Interviewer: The target is a DUF302 domain-containing protein from Coriobacteriia.

Target sequence: MELAYARSCRAPYETIVEAVEQIAAAHGFRISEKRDIQAMLAAKGFSIAPLTIFEVLPIGEGTEWSDLPEVIVRCRLHVAVIDDETHVGVLRPAALCDALLRSPVEDLIRDLDAAVVAFVDEIAAT

Starting minibinder: VDPEERRGLVMLIDFLVARWATRGLSKLSPDDRAELMRLWRKSNDPDAEFTEDDVDIALALLRR

Computed backbone of the complex, before any changes:
């Protein structure tokens, strides 16, 4: 299983960043953090292409999700300009379960993985 | 160590893992791949501290 799921986007970088914020709730996610990495590195004197990273969590706290490790539940989604194209991608919960925890992928983790993949697909179709 | 800087670096390392997994980890040199995996495991240890060398390596991997 590959560690990440990523798609190229037709829409401009800023439009895709806004789409993440507009679409998250419809896919069952809330955004707990947004970091403009380009701005962060520019403040330190480093010039990079546009890059924003989100931390997204499934809505429904204190239910089925509370039994999962934080590293699995706190999904890292990125919007980046790579080779003058906007890309959106995520580290896959199912792949992290194997790679970091060496644990079997249970149905709940598969459901989270499918949800975040569907979220990325809708963002990319913007 | 500034917690905000550490948080930004952790998120950058997660992006680097995602990017190189998508492009193919075999396209990094064996040394660069080992450094990326080292940084990633370090980022998942809440007690680990990042050095200036770790930052320089992450930035070099970003530019690869």
């Amino acid at each position: 299983m590959e560690l990440a799921y990523a798609r190229s986007c037709r829409a401009p970088y800023e439009t895709i960043v806004e789409a993440v914020e507009q679409i998250a709730a419809a896919h069952g996610f809330r955004i707990s953090e947004k970091r403009d990495i380009q701005a962060m590195l520019a403040a330190k004197g480093f010039s990079i292409a546009p890059l924003t990273i989100f931390e997204v969590l499934p809505i429904g706290e204190g239910t089925e999700w509370s039994d999962l490790p934080e590293v699995i539940v706190r999904c890292r989604l990125h919007v980046a300009v790579i080779d003058d194209e906007t890309h959106v991608g995520v580290l896959r919960p199912a792949a992290l379960c194997d790679a970091l925890l060496r644990s079997p992928v249970e149905d709940l983790i598969r459901d989270l993985d499918a949800a975040v993949v569907a979220f990325v697909d809708e963002i990319a179709a913007t | 160590v500034d917690p905000e800087e550490r948080r930004g670096l952790v998120m950058l390392i997660d992006f680097l893992v995602a990017r190189w997994a998508t492009r193919g980890l075999s396209k990094l040199s064996p040394d660069d791949r080992a450094e990326l995996m080292r940084l990633w495991r370090k980022s998942n240890d809440p007690d680990a501290e990042f050095t200036e060398d770790d930052v320089d390596i992450a930035l070099a991997l970003l530019r690869r």

Designer: All structures and effects on binding here are a model's predictions, not measurements.

Interviewer: Say we put A18V into the binder. Gain, loss, or no real change in binding?

Designer: A large predicted loss. In the first helix, A18 rests against target L91. Valine meets target H78 instead, and binder M11 loses touch with target R76. There may be too little room for a branched side chain.

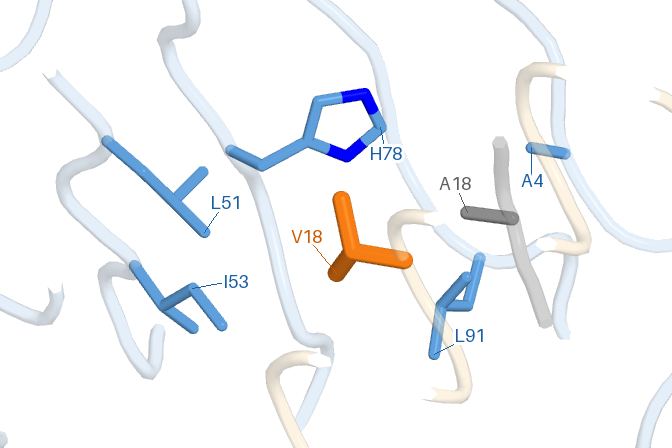
A18V near target H78 and L91, with the old side chain gray, the new one orange and target residues blue. Each close-up shows one of several predicted models, with close polar atoms joined by dashes; only those that persist from model to model count as bonds in the text.

Interviewer: What would you expect E4F to do to binding strength?

Designer: Probably weaken it. Binder E4 forms a salt bridge with target R35. Phenylalanine lies against that arginine and makes a backbone hydrogen bond to it, but these apparently don't replace the charge pairing.

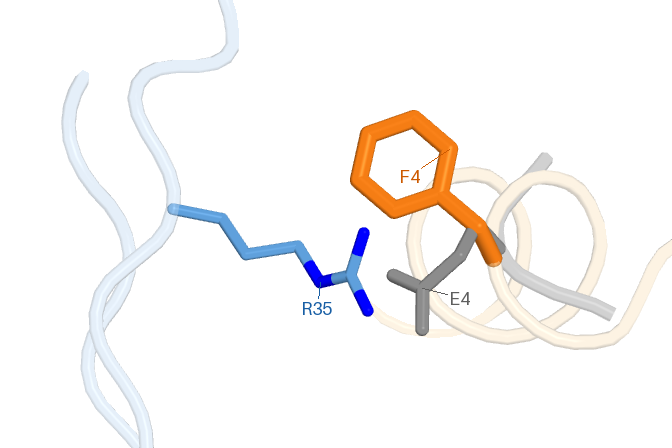
E4F beside target R35.

Interviewer: Does G8F improve binding, or is it a liability?

Designer: It's a predicted liability. Binder G8 only grazes the target, while the ring reaches target I37, M40 and L41. However, binder R7 loses its salt bridge to target E55, so the bulk may unsettle its neighbors.

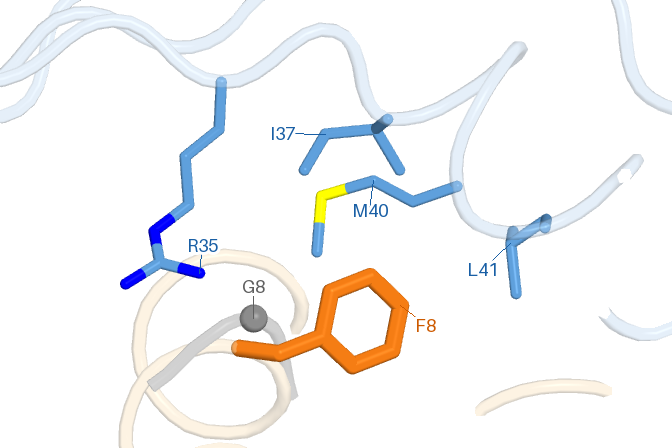
G8F with target R35, I37, M40 and L41.

Interviewer: Suppose we make L12H. Gain, loss, or neither?

Designer: A large predicted loss, with no reliable bound arrangement. Binder L12 sits at the edge of target I37, L51 and I53. A polar histidine probably suits that oily patch poorly.

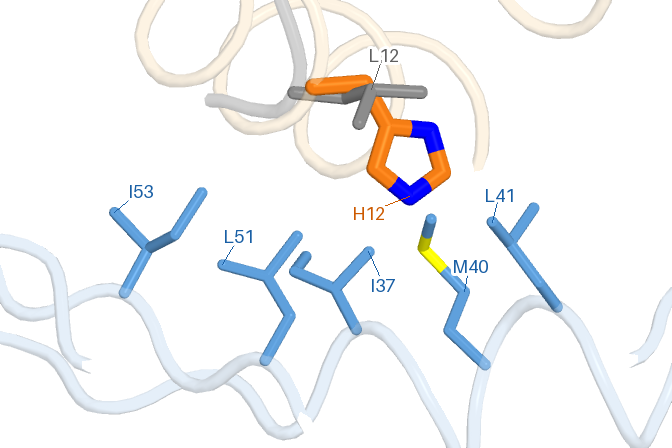
L12H laid onto the parent's pose, near target I37, L51 and I53.

Interviewer: What would you expect from E5D?

Designer: Probably no real change. Binder E5 both leans on target K44 and forms a salt bridge with it. The shorter aspartate keeps only the bridge, suggesting that charge is what matters.

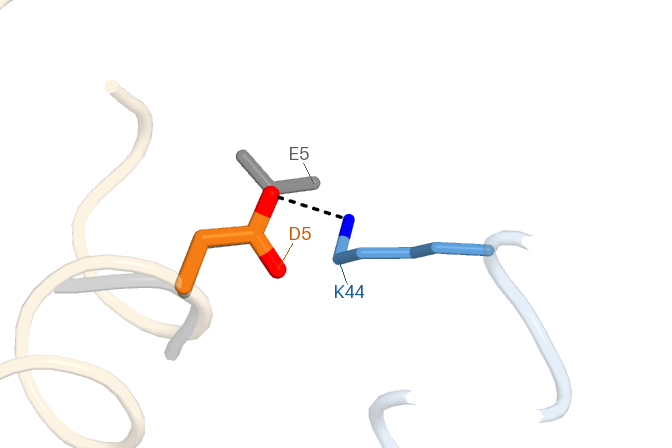
E5D beside target K44.

Interviewer: Is M11K a help or a liability?

Designer: A liability, the model predicts. Binder M11 lies across target E33, R35, I53 and R76. Lysine forms salt bridges with target E33 and E55, but binder R7 loses its own to both. The new charge seems merely to compete for partners.

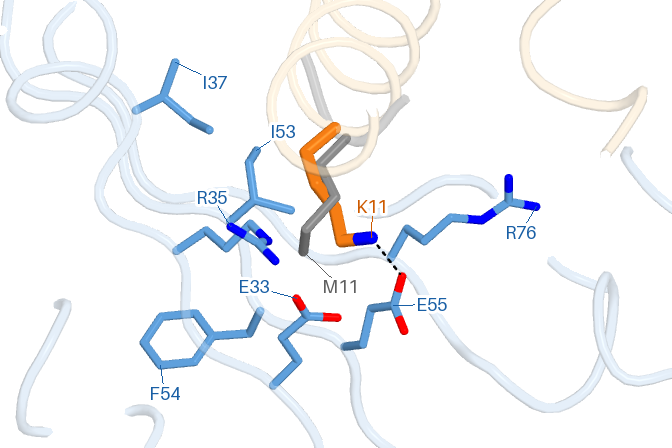
M11K among target E33, R35, I53, E55 and R76.

Interviewer: Say we introduce W40V. Gain or loss?

Designer: A large predicted loss. From the second helix, W40 covers target L3, L96, A99 and L100. Valine makes no lasting contact, presumably because it is too short to reach this hydrophobic patch.

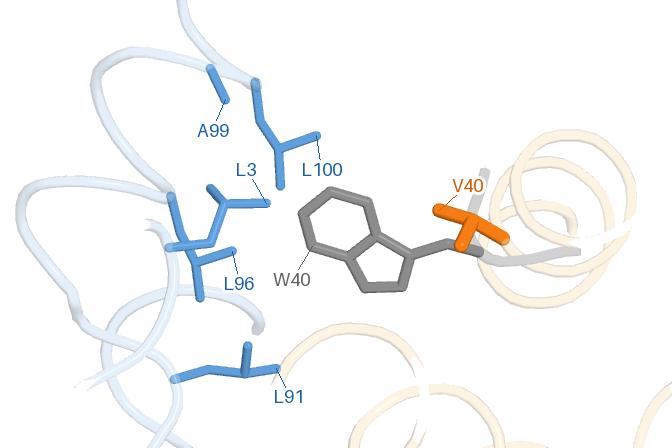
W40V facing target L3, L96, A99 and L100.

Interviewer: How would R7N affect binding?

Designer: It would probably weaken it. Binder R7 bridges to target E33 and E55, despite the nearby positive charges of target R35 and R76. Asparagine, shorter and neutral, manages only a hydrogen bond to E33.

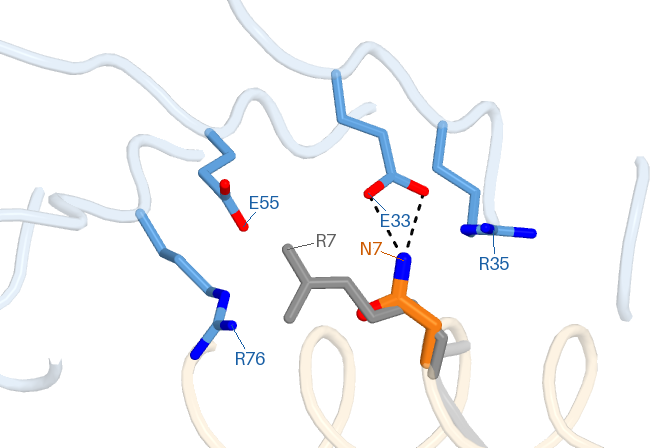
R7N with target E33, R35, E55 and R76.

Interviewer: Does W40F help or hurt?

Designer: It's predicted to hurt, though less than valine. Phenylalanine keeps target L96 and L100 and picks up L91, but gives up L3 and A99. The smaller ring apparently can't span the patch.

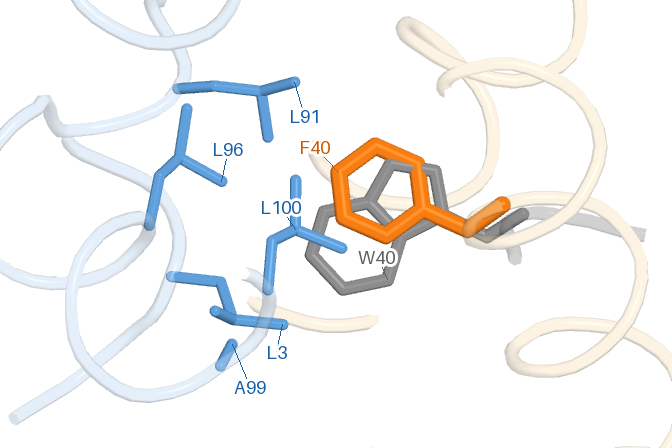
W40F against target L3, L91, L96, A99 and L100.

Interviewer: With A21L, is it a gain, a loss, or no change?

Designer: A large predicted loss. Binder A21 just brushes target L3 and A4. With leucine, the model finds no convincing placement for the binder, which may mean space is tight.

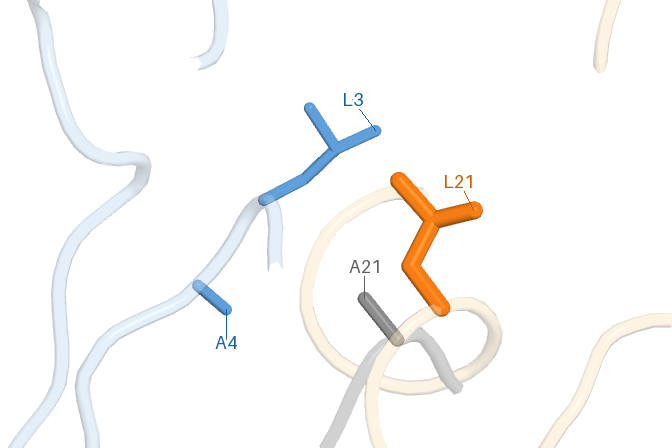
A21L beside target L3 and A4.

Interviewer: And what would you expect of A21W?

Designer: Much weaker predicted binding. Tryptophan does reach target E2 and L3, but binder V17 comes away from target L91. Together with leucine, this suggests the position should stay small.

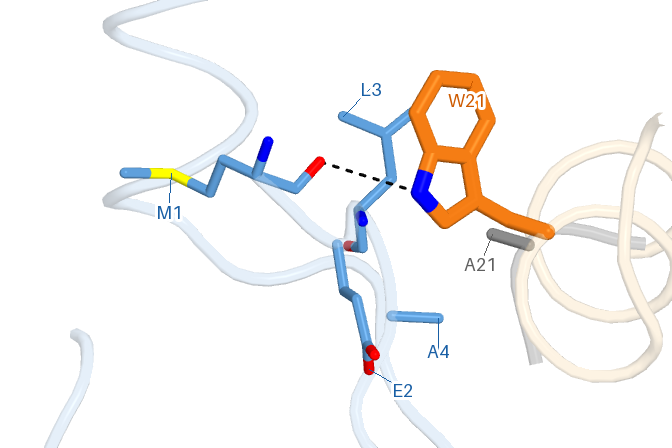
A21W near target E2, L3 and A4.

Interviewer: Does M11F improve binding, or is it a liability?

Designer: It's predicted to improve binding. Phenylalanine keeps methionine's contacts with target E33, R35, I53 and R76 and adds E55. A flat, uncharged ring probably fills the site better without taking binder R7's partners, as lysine seems to. This mutant becomes the parent sequence.

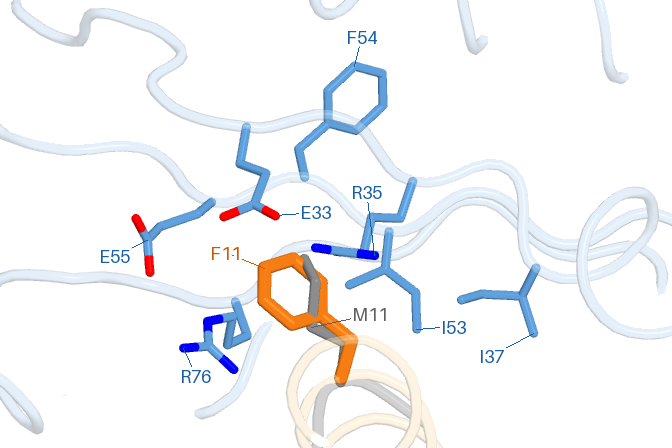
M11F among target E33, R35, I53, E55 and R76.

Interviewer: Say we put W40F into this new parent. Gain or loss?

Designer: A large predicted loss. The change again trades target L3 for L91 while keeping L96 and L100. The contacts don't explain why it costs more here, but tryptophan is favored in both backgrounds.

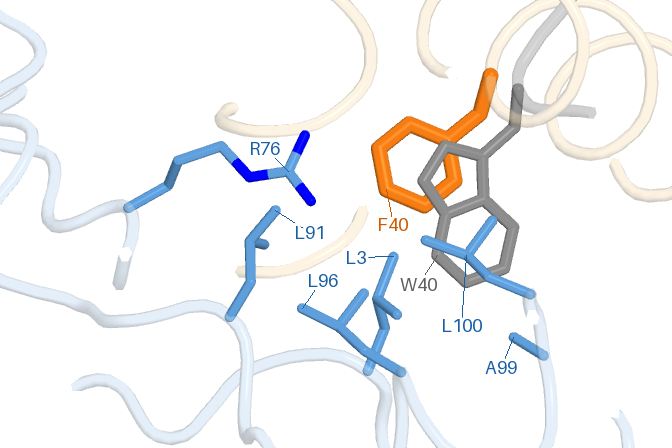
W40F in the M11F background, with target L3, L91, L96 and L100.

Interviewer: What would R7Y do to binding strength?

Designer: Probably weaken it sharply. Tyrosine still rests on target E33 and R35, but the salt bridges to target E33 and E55 vanish. As with asparagine, the missing positive charge is the likely cause.

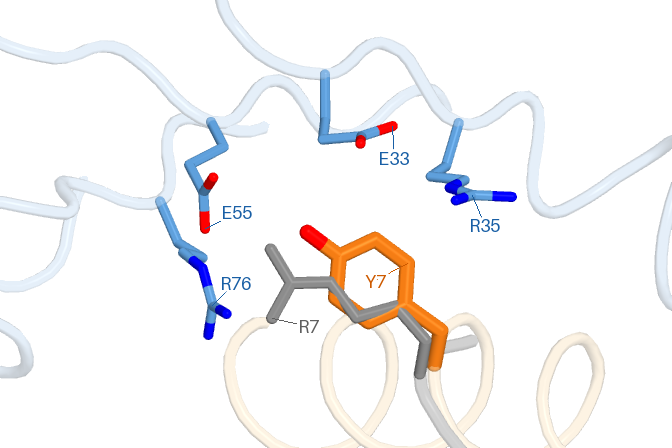
R7Y with target E33, R35, E55 and R76.

Interviewer: Is F15L an improvement or a liability?

Designer: A serious predicted liability, leaving the binder's position uncertain. Binder F15 sits on target L51, I53, H78 and A80, all in strands. Leucine is hydrophobic too, so the ring's size and shape probably matter.

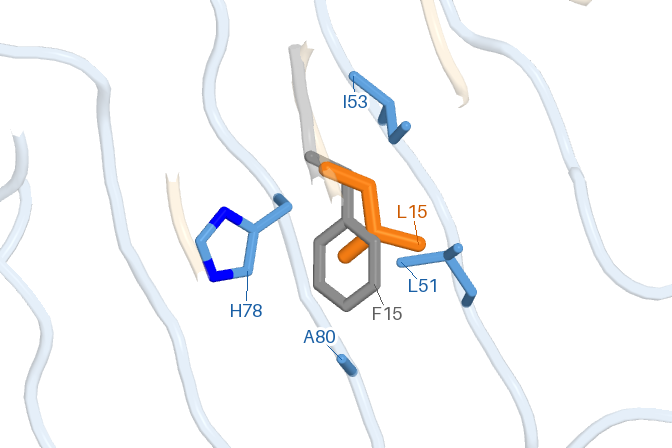
F15L laid onto the parent's pose, over target L51, I53, H78 and A80.

Interviewer: Suppose we make D14E. Gain, loss, or no real change?

Designer: No real change is predicted. Like binder D14, glutamate touches target R76 and L91 and forms a salt bridge with R76. Either length seems to fit, and the parent keeps aspartate.

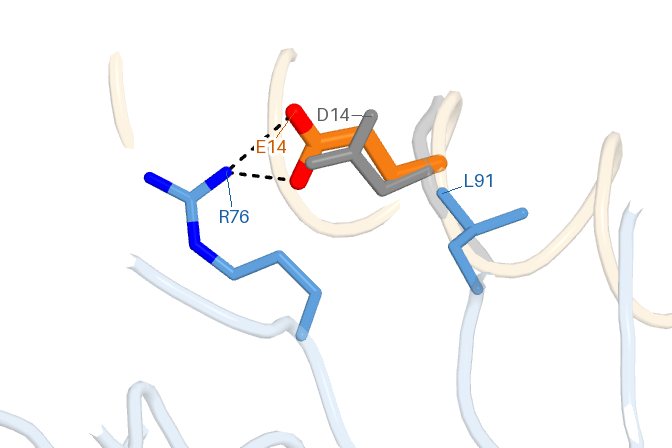
D14E beside target R76 and L91.

Interviewer: What do you expect from E5K?

Designer: Much weaker predicted binding, with no dependable model of the complex. Lysine would put a positive charge opposite target K44, where either acid forms a salt bridge. Repulsion is a plausible reason.

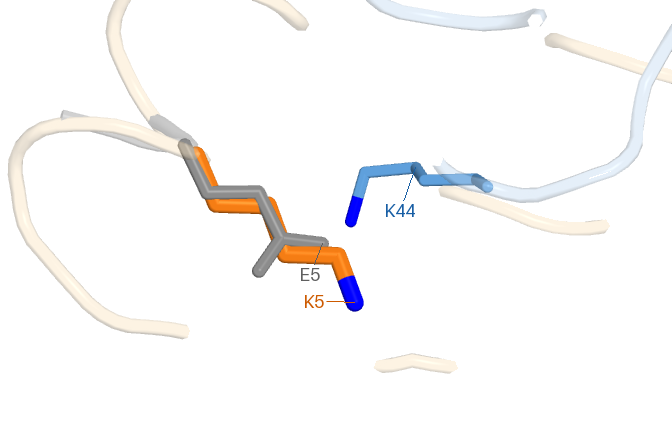
E5K laid onto the parent's pose, near target K44.

Interviewer: Does L62K help binding or hinder it?

Designer: It's predicted to hinder it greatly. From the third helix, L62 rests on target I48. Lysine instead hydrogen-bonds to the backbone of target S47, and the binder shifts, breaking the salt bridges from its E4, E5 and R7 to target R35, K44 and E33. The hydrophobic contact may help hold it in register.

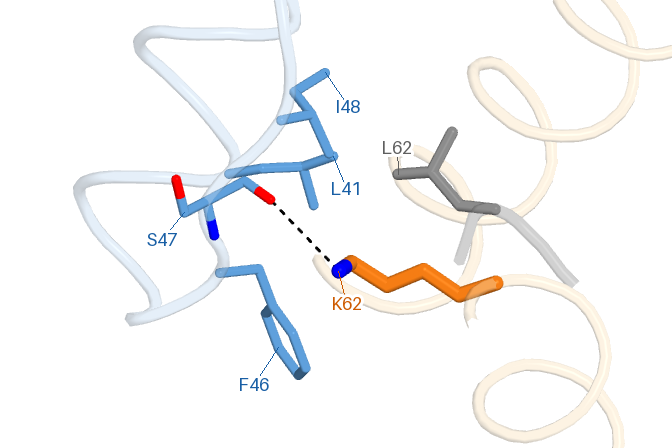
L62K near target F46, S47 and I48.

Interviewer: Say we introduce L12F. Gain, loss, or no real change?

Designer: A predicted gain. Where leucine hardly reaches the target, phenylalanine settles against target I37, L41 and L51. Binder E4 also gains a backbone hydrogen bond to target R35, though binder L59 leaves target L41. Given histidine's result, this site seems to favor a large, nonpolar ring. The change is kept.

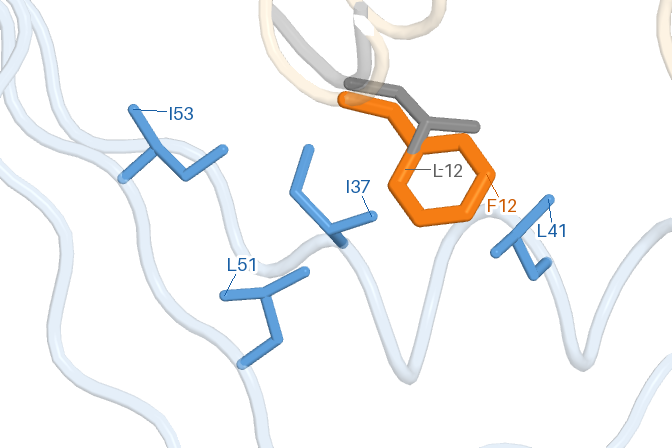
L12F with target I37, L41, L51 and I53.

Interviewer: Which design comes out best overall?

Designer: The one carrying M11F and L12F, which has a confidently modelled interface and is predicted to bind better than the start.

Final sequence: VDPEERRGLVFFIDFLVARWATRGLSKLSPDDRAELMRLWRKSNDPDAEFTEDDVDIALALLRR

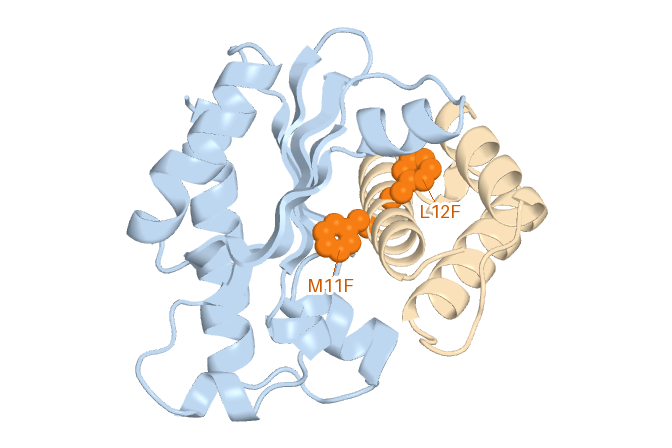
The final complex, with the target pale blue, the binder pale orange and the changed side chains, F11 and F12, as orange spheres.

Interviewer: So what does this target want from a binder?

Designer: The predictions favor an aromatic core on the first helix: binder F11 over target I53 and its charged neighbors, F12 against target I37, L41 and L51, and F15 over target L51, H78 and A80. The other helices add hydrophobic support, with binder W40 spanning target L3, L96 and L100, and binder L62 on target I48.

Around that core, they favor matched charges: binder R7 for target E33 and E55, and acids at binder positions 4, 5 and 14 for target R35, K44 and R76. Either acid serves at 5 and 14.

They favor keeping binder positions 8, 18 and 21 small, and they argue against shrinking F15 or W40, putting polar or charged side chains at 11, 12 or 62, or removing or reversing a paired charge.